Side-chain changes in a minibinder for a bAvd-like protein

The target is a bAvd-like domain-containing protein from the Parcubacteria group.

Target sequence: MAIYKLWHDFFPDFPKDSRQTLGQKIDGLFLEVIENIIKAGYSDKAEKEIFLKRASVKLDLLKFFLQVSWEIKALDNKKYINLSEKLNEVGKMLGGWLRSVK

Starting binder sequence: GEKERLMAQHEQATVKLNQALDMIKELFERYASGEVGPGLFRRKLRIARKLWVRIEKAIFRFRNAYDSGGSVEELRSILEEIISLLEELTGVLQ

Predicted starting complex, target first:
């Protein structure tokens, strides 16, 4: 949740046209990551692994589009670094959680 | 007129870019399943990212030119670039 709030603090600074295309893709991916993490929290061991893997795939897609956003200058260096660091922390947590479920 | 037709095609190109999102998601899943190896996956992603950045910039340039009263020739040229890049992106992701 903290990282979604951070993204929403940055979203208004997105160029108007990029907000309607790339920005909405990123917003949707954040929500999908969160949704799959929440579902993993309420799931049995077998289903938990499925949702954690989905969250990891969505997280990697999110990193891809954040890098695109940085390269087209929709995110400045400071915002990109801050978001990237938070996503890396989420990735480490997902990886650890996924290993504990197996 | 002709400018409105070009704007409609520009909107279709935006839809095609959104459809390519499913193709990128599929590439990630093929990598996660082992169907695609790490080397090929990294190469396809690198190329796809570069193409995606170029497409997003070209889409923005079209809208800017359209709003600024750009010529039909300028708008057509940008649109042709977008279409060509989308074809390359689709090919890489398959």
């Amino acid at each position: 949740m903290a990282i979604y709030k951070l993204w929403h603090d940055f979203f208004p600074d997105f160029p108007k046209d990029s907000r309607q295309t790339l920005g909405q893709k990123i917003d949707g991916l954040f929500l999908e990551v969160i949704e799959n993490i929440i579902k993993a929290g309420y799931s049995d061991k077998a289903e938990k692994e499925i949702f954690l893997k989905r969250a990891s795939v969505k997280l990697d897609l999110l990193k891809f589009f954040l890098q695109v956003s940085w390269e087209i200058k929709a995110l400045d260096n400071k915002k990109y670094i801050n978001l990237s660091e938070k996503l890396n922390e989420v990735g480490k947590m997902l990886g650890g959680w996924l290993r504990s479920v197996k | 007129g002709e400018k409105e037709r070009l704007m409609a095609q520009h909107e279709q190109a935006t839809v095609k870019l959104n459809q390519a999102l499913d193709m990128i998601k599929e590439l990630f899943e093929r990598y996660a399943s082992g169907e695609v190896g790490p080397g090929l996956f990294r190469r396809k992603l690198r190329i796809a990212r570069k193409l995606w950045v170029r497409i997003e910039k070209a889409i923005f340039r079209f809208r800017n030119a359209y709003d600024s009263g750009g010529s039909v020739e300028e708008l057509r040229s940008i649109l042709e670039e977008i279409i060509s890049l989308l074809e390359e992106l689709t090919g890489v992701l398959q």

Every structure and binding outcome here comes from a computed prediction, not a measurement.

In the first round, the binder mutation Arg49Leu seems to leave predicted affinity intact. On helix 2, arginine touches the target's Phe64 and Gln67 and forms a salt bridge with Glu71. Leucine gives up the bridge but adds the target's Val68, which may compensate. The parent sequence, meaning the best design so far, stays unchanged.

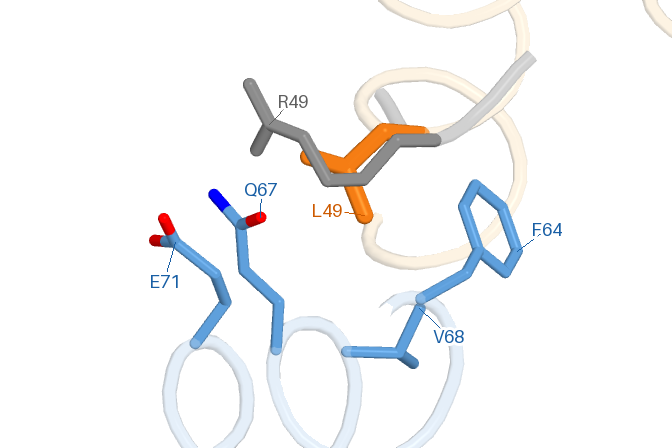
Arg49Leu beside the target's Phe64, Gln67, Val68 and Glu71, with the old side chain gray, the new one orange and target residues blue. Throughout, dashed lines are the polar contacts of just the one model drawn; the discussion ignores those that don't recur across predictions.

The computed binding call for Leu21Lys is a loss. This helix 1 leucine rests against the target's Phe65, whereas the lysine variant cannot be placed reliably. Burying a charge beside an aromatic ring is probably costly, and leucine stays.

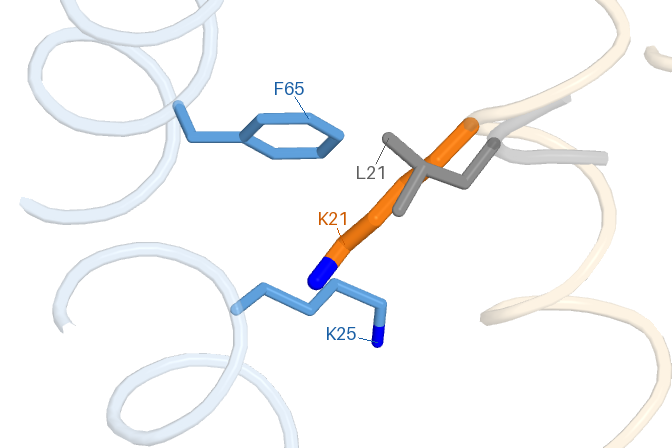
Leu21Lys, laid onto the earlier design's pose, near the target's Lys25 and Phe65.

Val53Trp, on the binder's helix 2, weakens predicted binding. Valine nestles among the target's Val68, Glu71 and Ile72, and with tryptophan the model finds no trustworthy arrangement. The double ring is likely too large for this space, so the mutation is dropped.

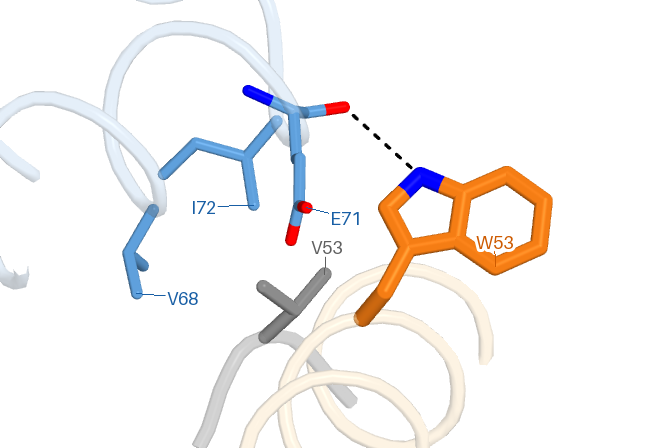
Val53Trp with the target's Val68, Glu71 and Ile72.

Lys25Glu seems to enhance modelled affinity. The binder's lysine, on helix 1, touches the target's Leu61 but sits near the positive charge of its Lys58. Glutamate keeps the Leu61 contact and forms a salt bridge with Lys58, plausibly turning repulsion into attraction. It enters the parent sequence.

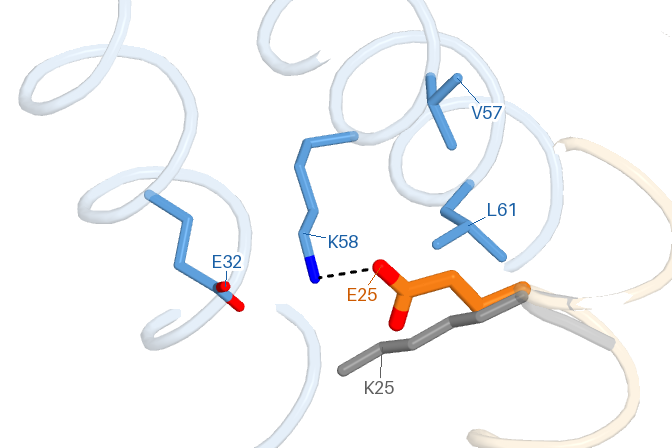
Lys25Glu among the target's Glu32, Val57, Lys58 and Leu61.

For Arg49Ile, the binding prediction is a loss. Isoleucine retains only the target's Phe64, losing Gln67 and the Glu71 salt bridge. Unlike leucine, it gains no contact with Val68, perhaps because branching near the backbone changes its reach. Arginine remains.

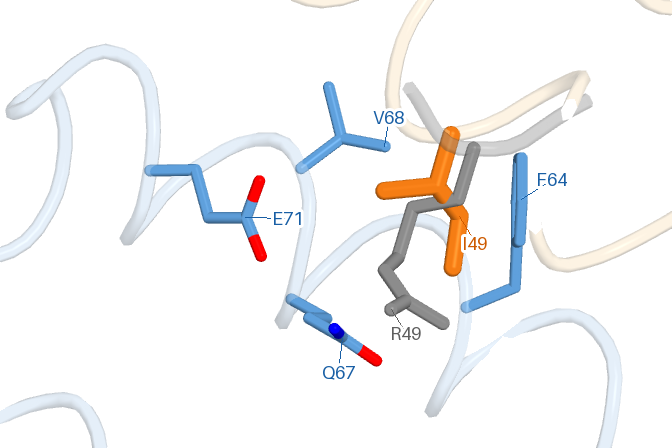
Arg49Ile facing the target's Phe64, Gln67, Val68 and Glu71.

Lys57Arg, on helix 2 of the binder, leaves computed binding as is. Lysine leans against the target's Ile72, while arginine instead donates a hydrogen bond to the backbone of its Glu71. With the charge preserved, this looks like an even trade, and the parent sequence keeps lysine.

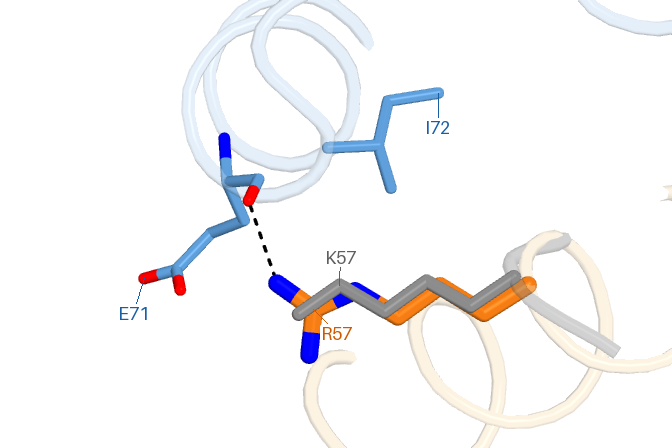
Lys57Arg next to the target's Glu71 and Ile72.

Arg49Pro is predicted to diminish affinity sharply. Where arginine engages the target's Phe64, Gln67 and Glu71, the proline variant yields no dependable complex. Proline lacks the backbone hydrogen that helical bonding needs, so it probably distorts helix 2. It is set aside.

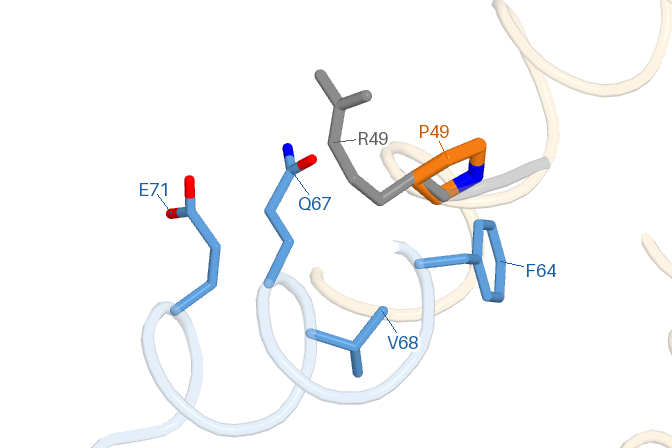
Arg49Pro with the target's Phe64, Gln67, Val68 and Glu71.

The modelled binding call for Arg63His is no change. Both side chains only graze the target's Asp17 from helix 2, which suggests that little depends on this position in the current parent sequence. Arginine is retained.

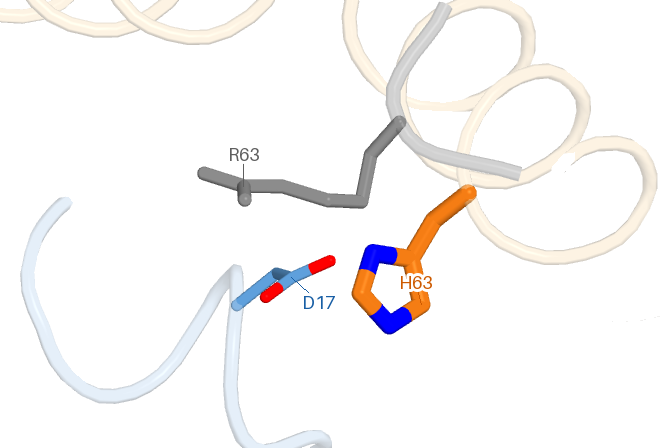
Arg63His near the target's Asp17.

Thr14Leu + Phe60Ile, on binder helices 1 and 2 respectively, greatly strengthens predicted binding. Position 14 goes from brushing the target's Thr21 to lying against Asp17, while position 60 moves from Asp17 to the target's Pro15. Elsewhere, the binder's Leu17 gains contact with Thr21, its Glu56 hydrogen-bonds to that same residue, and its Ile59 meets Asp17. This end of the interface seems to settle more closely, although the round cannot assign credit to either mutation. Both are carried forward.

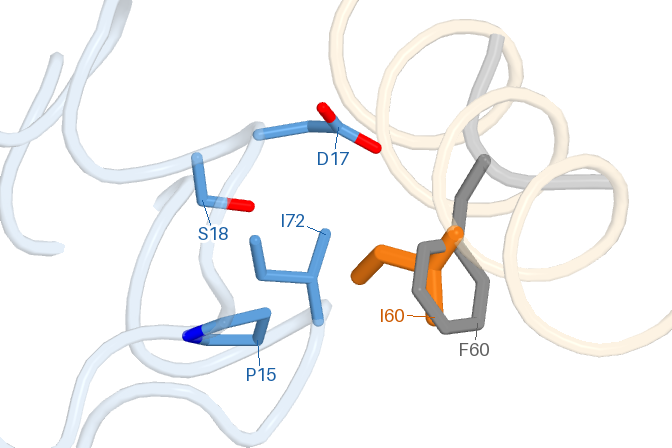
Phe60Ile with the target's Pro15, Asp17, Ser18 and Ile72.

Leu21Ile appears to preserve computed affinity. Either side chain reaches from helix 1 to the target's Lys25 and Phe65. Taken with the lysine variant, this suggests that hydrophobic character matters more here than exact shape. Leucine stays.

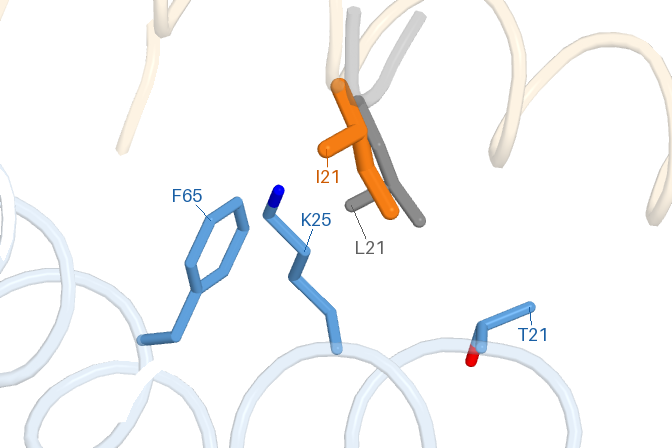
Leu21Ile beside the target's Thr21, Lys25 and Phe65.

The expected result for Asn18Tyr is a loss of binding. On helix 1, asparagine hydrogen-bonds to the backbone of the target's Gln20 and touches Thr21. Tyrosine keeps only Thr21, although the binder's Glu56 gains a hydrogen bond to the target's Ser18. The rigid ring may suit this polar patch poorly, and it is not kept.

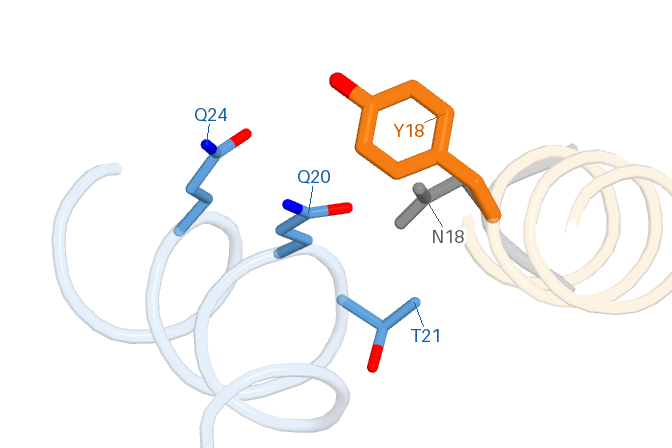
Asn18Tyr near the target's Gln20, Thr21 and Gln24.

Asn18Lys, at the same binder position, strengthens modelled binding. Lysine also gives up the backbone hydrogen bond, but lies along the target's Gln20. The bond from binder Glu56 to target Ser18 appears here too, so it cannot by itself explain the difference from tyrosine. A slender, flexible chain may simply fit better. Lys18 joins the parent sequence.

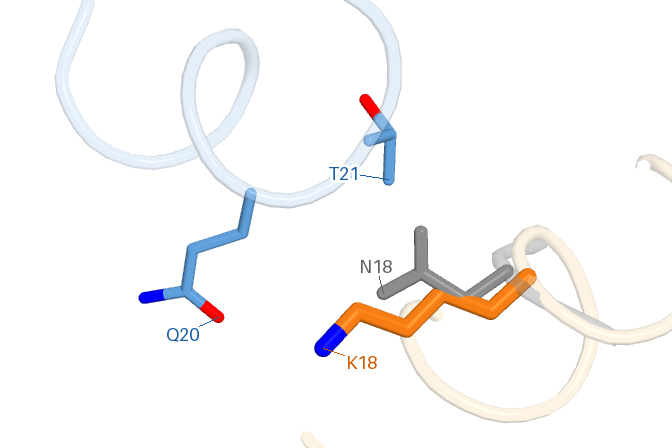
Asn18Lys with the target's Gln20 and Thr21.

Leu14Ala seems to diminish predicted affinity. Shortening this helix 1 side chain removes its contact with the target's Asp17 and leaves only a glancing touch on Thr21. The binder's Lys18 also parts from the target's Gln20. Position 14 apparently benefits from length, and leucine remains.

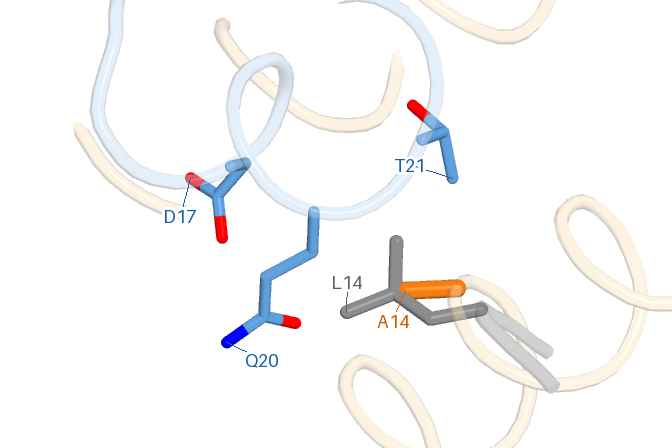
Leu14Ala beside the target's Asp17, Gln20 and Thr21.

For Ile59Arg, the computed verdict is no change in binding. Isoleucine on helix 2 already touches the target's Asp17, and arginine adds a salt bridge and a hydrogen bond to that residue's backbone. However, the binder's Leu14, Lys18 and Glu56 lose their respective contacts with the target's Asp17, Gln20 and Ser18. Gains and losses may cancel, and isoleucine stays.

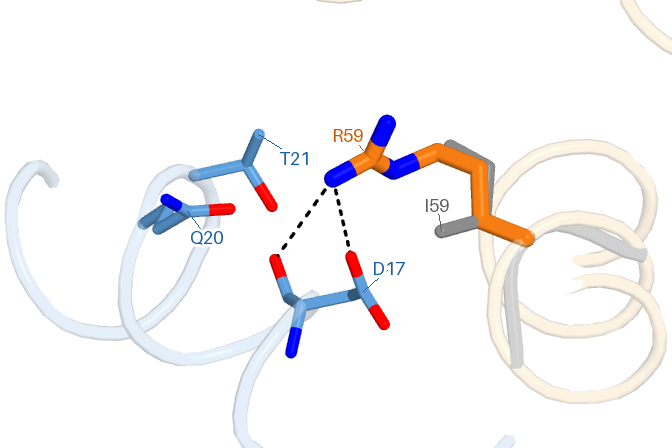
Ile59Arg with the target's Asp17, Gln20 and Thr21.

Trp52Leu, in the binder's helix 2, is expected to strengthen binding. Leucine meets the target's Phe65 and Val68, as tryptophan does. Nearby, the binder's Leu14 and Lys18 now reach the target's Thr21, and binder Asp22 forms a salt bridge with target Lys25, though Lys18 and Arg49 let go of the target's Gln20 and Gln67. Less bulk may allow helix 1 to sit closer. The parent sequence takes Leu52.

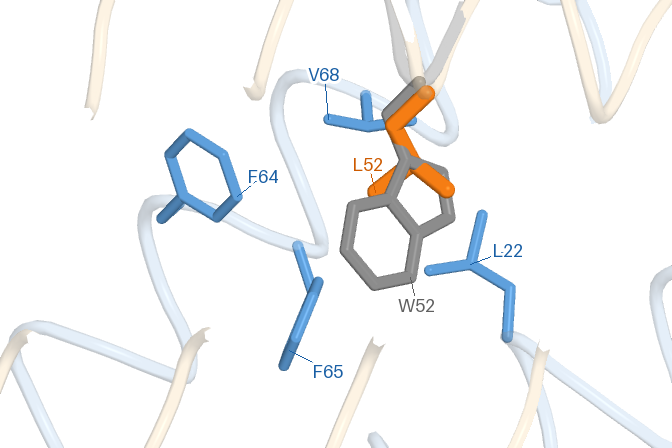
Trp52Leu among the target's Leu22, Phe64, Phe65 and Val68.

Phe28Met seems to leave modelled affinity intact. On helix 1, phenylalanine spans the target's Asp60, Leu61 and Phe64, and methionine keeps all but Phe64. A flexible hydrophobic chain can apparently stand in for the ring, but the parent sequence retains phenylalanine.

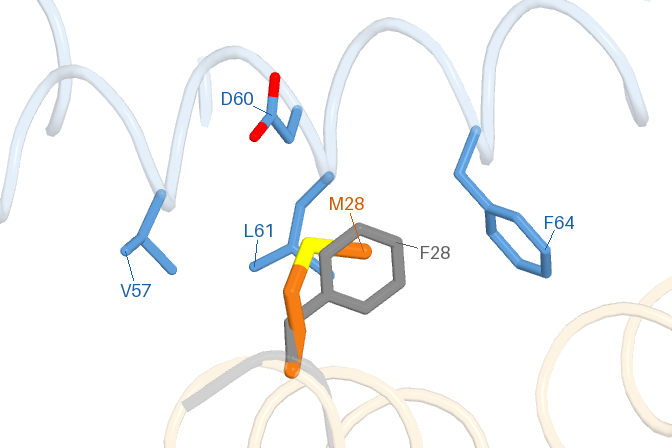
Phe28Met facing the target's Val57, Asp60, Leu61 and Phe64.

The predicted binding call for Leu14Met is no change. Both residues reach the target's Asp17 and Thr21 from helix 1, although the binder's Leu21 loses touch with Thr21 in the variant. Methionine probably supplies the length that alanine lacks. Leucine is kept.

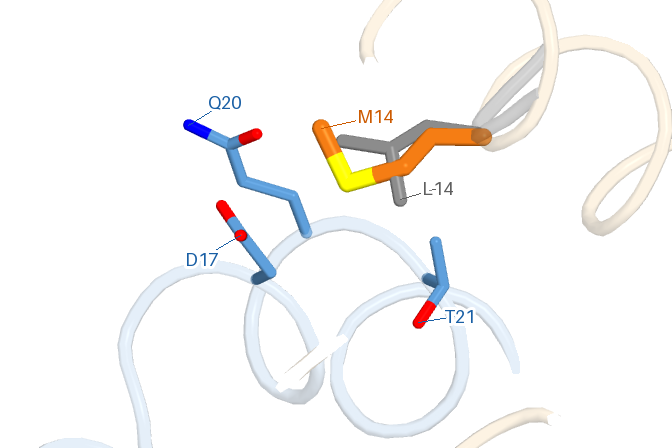
Leu14Met near the target's Asp17, Gln20 and Thr21.

Ala32Trp, on the binder's helix 1, leaves computed binding about where it is. Alanine scarcely reaches the target's Val57, while tryptophan covers Ser56, Val57 and Asp60 and hydrogen-bonds to Asp60. The added contacts do not explain the flat result, and alanine stays.

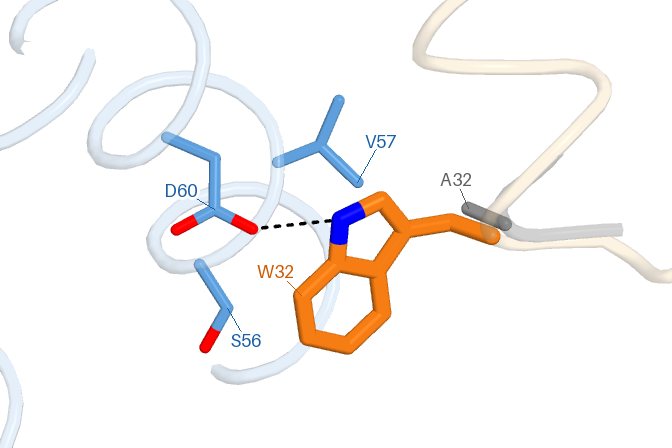
Ala32Trp with the target's Ser56, Val57 and Asp60.

The best design of the series carries Thr14Leu + Asn18Lys + Lys25Glu + Trp52Leu + Phe60Ile. It is predicted to bind far better than the start, with a confidently modelled interface.

Final binder sequence: GEKERLMAQHEQALVKLKQALDMIEELFERYASGEVGPGLFRRKLRIARKLLVRIEKAIIRFRNAYDSGGSVEELRSILEEIISLLEELTGVLQ

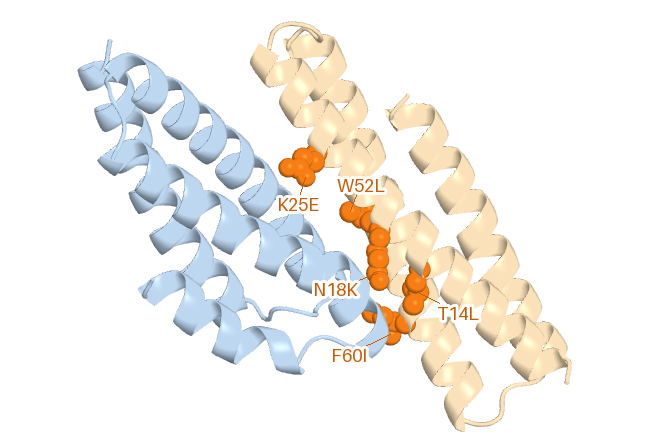
The whole final complex, with the target pale blue, the binder pale orange and side chains that differ from the start as orange spheres.

The predictions favor a binder that covers the target's Leu61, Phe64, Phe65, Val68 and Ile72 with hydrophobic side chains, here Leu21, Ile24, Phe28, Leu45, Leu52 and Val53. Moderate size suits the center: leucine or isoleucine at binder position 21, leucine at 52 and valine at 53. Position 28 accepts phenylalanine or methionine, and 49 accepts arginine or leucine.

Around that core, they favor glutamate at binder position 25, facing the target's Lys25 and Lys58. Along the target's stretch from Pro15 to Thr21, they favor leucine or methionine at binder position 14 and lysine at 18, with Glu56 supplying hydrogen bonds. The binder's Ile60 sits here too, though its separate contribution is untested.

The modelled losses argue against lysine at binder positions 21 and 25, tryptophan at 52 and 53, tyrosine at 18, alanine at 14, and isoleucine or especially proline at 49. Extra contacts at 32 and 59 bring no predicted benefit by themselves.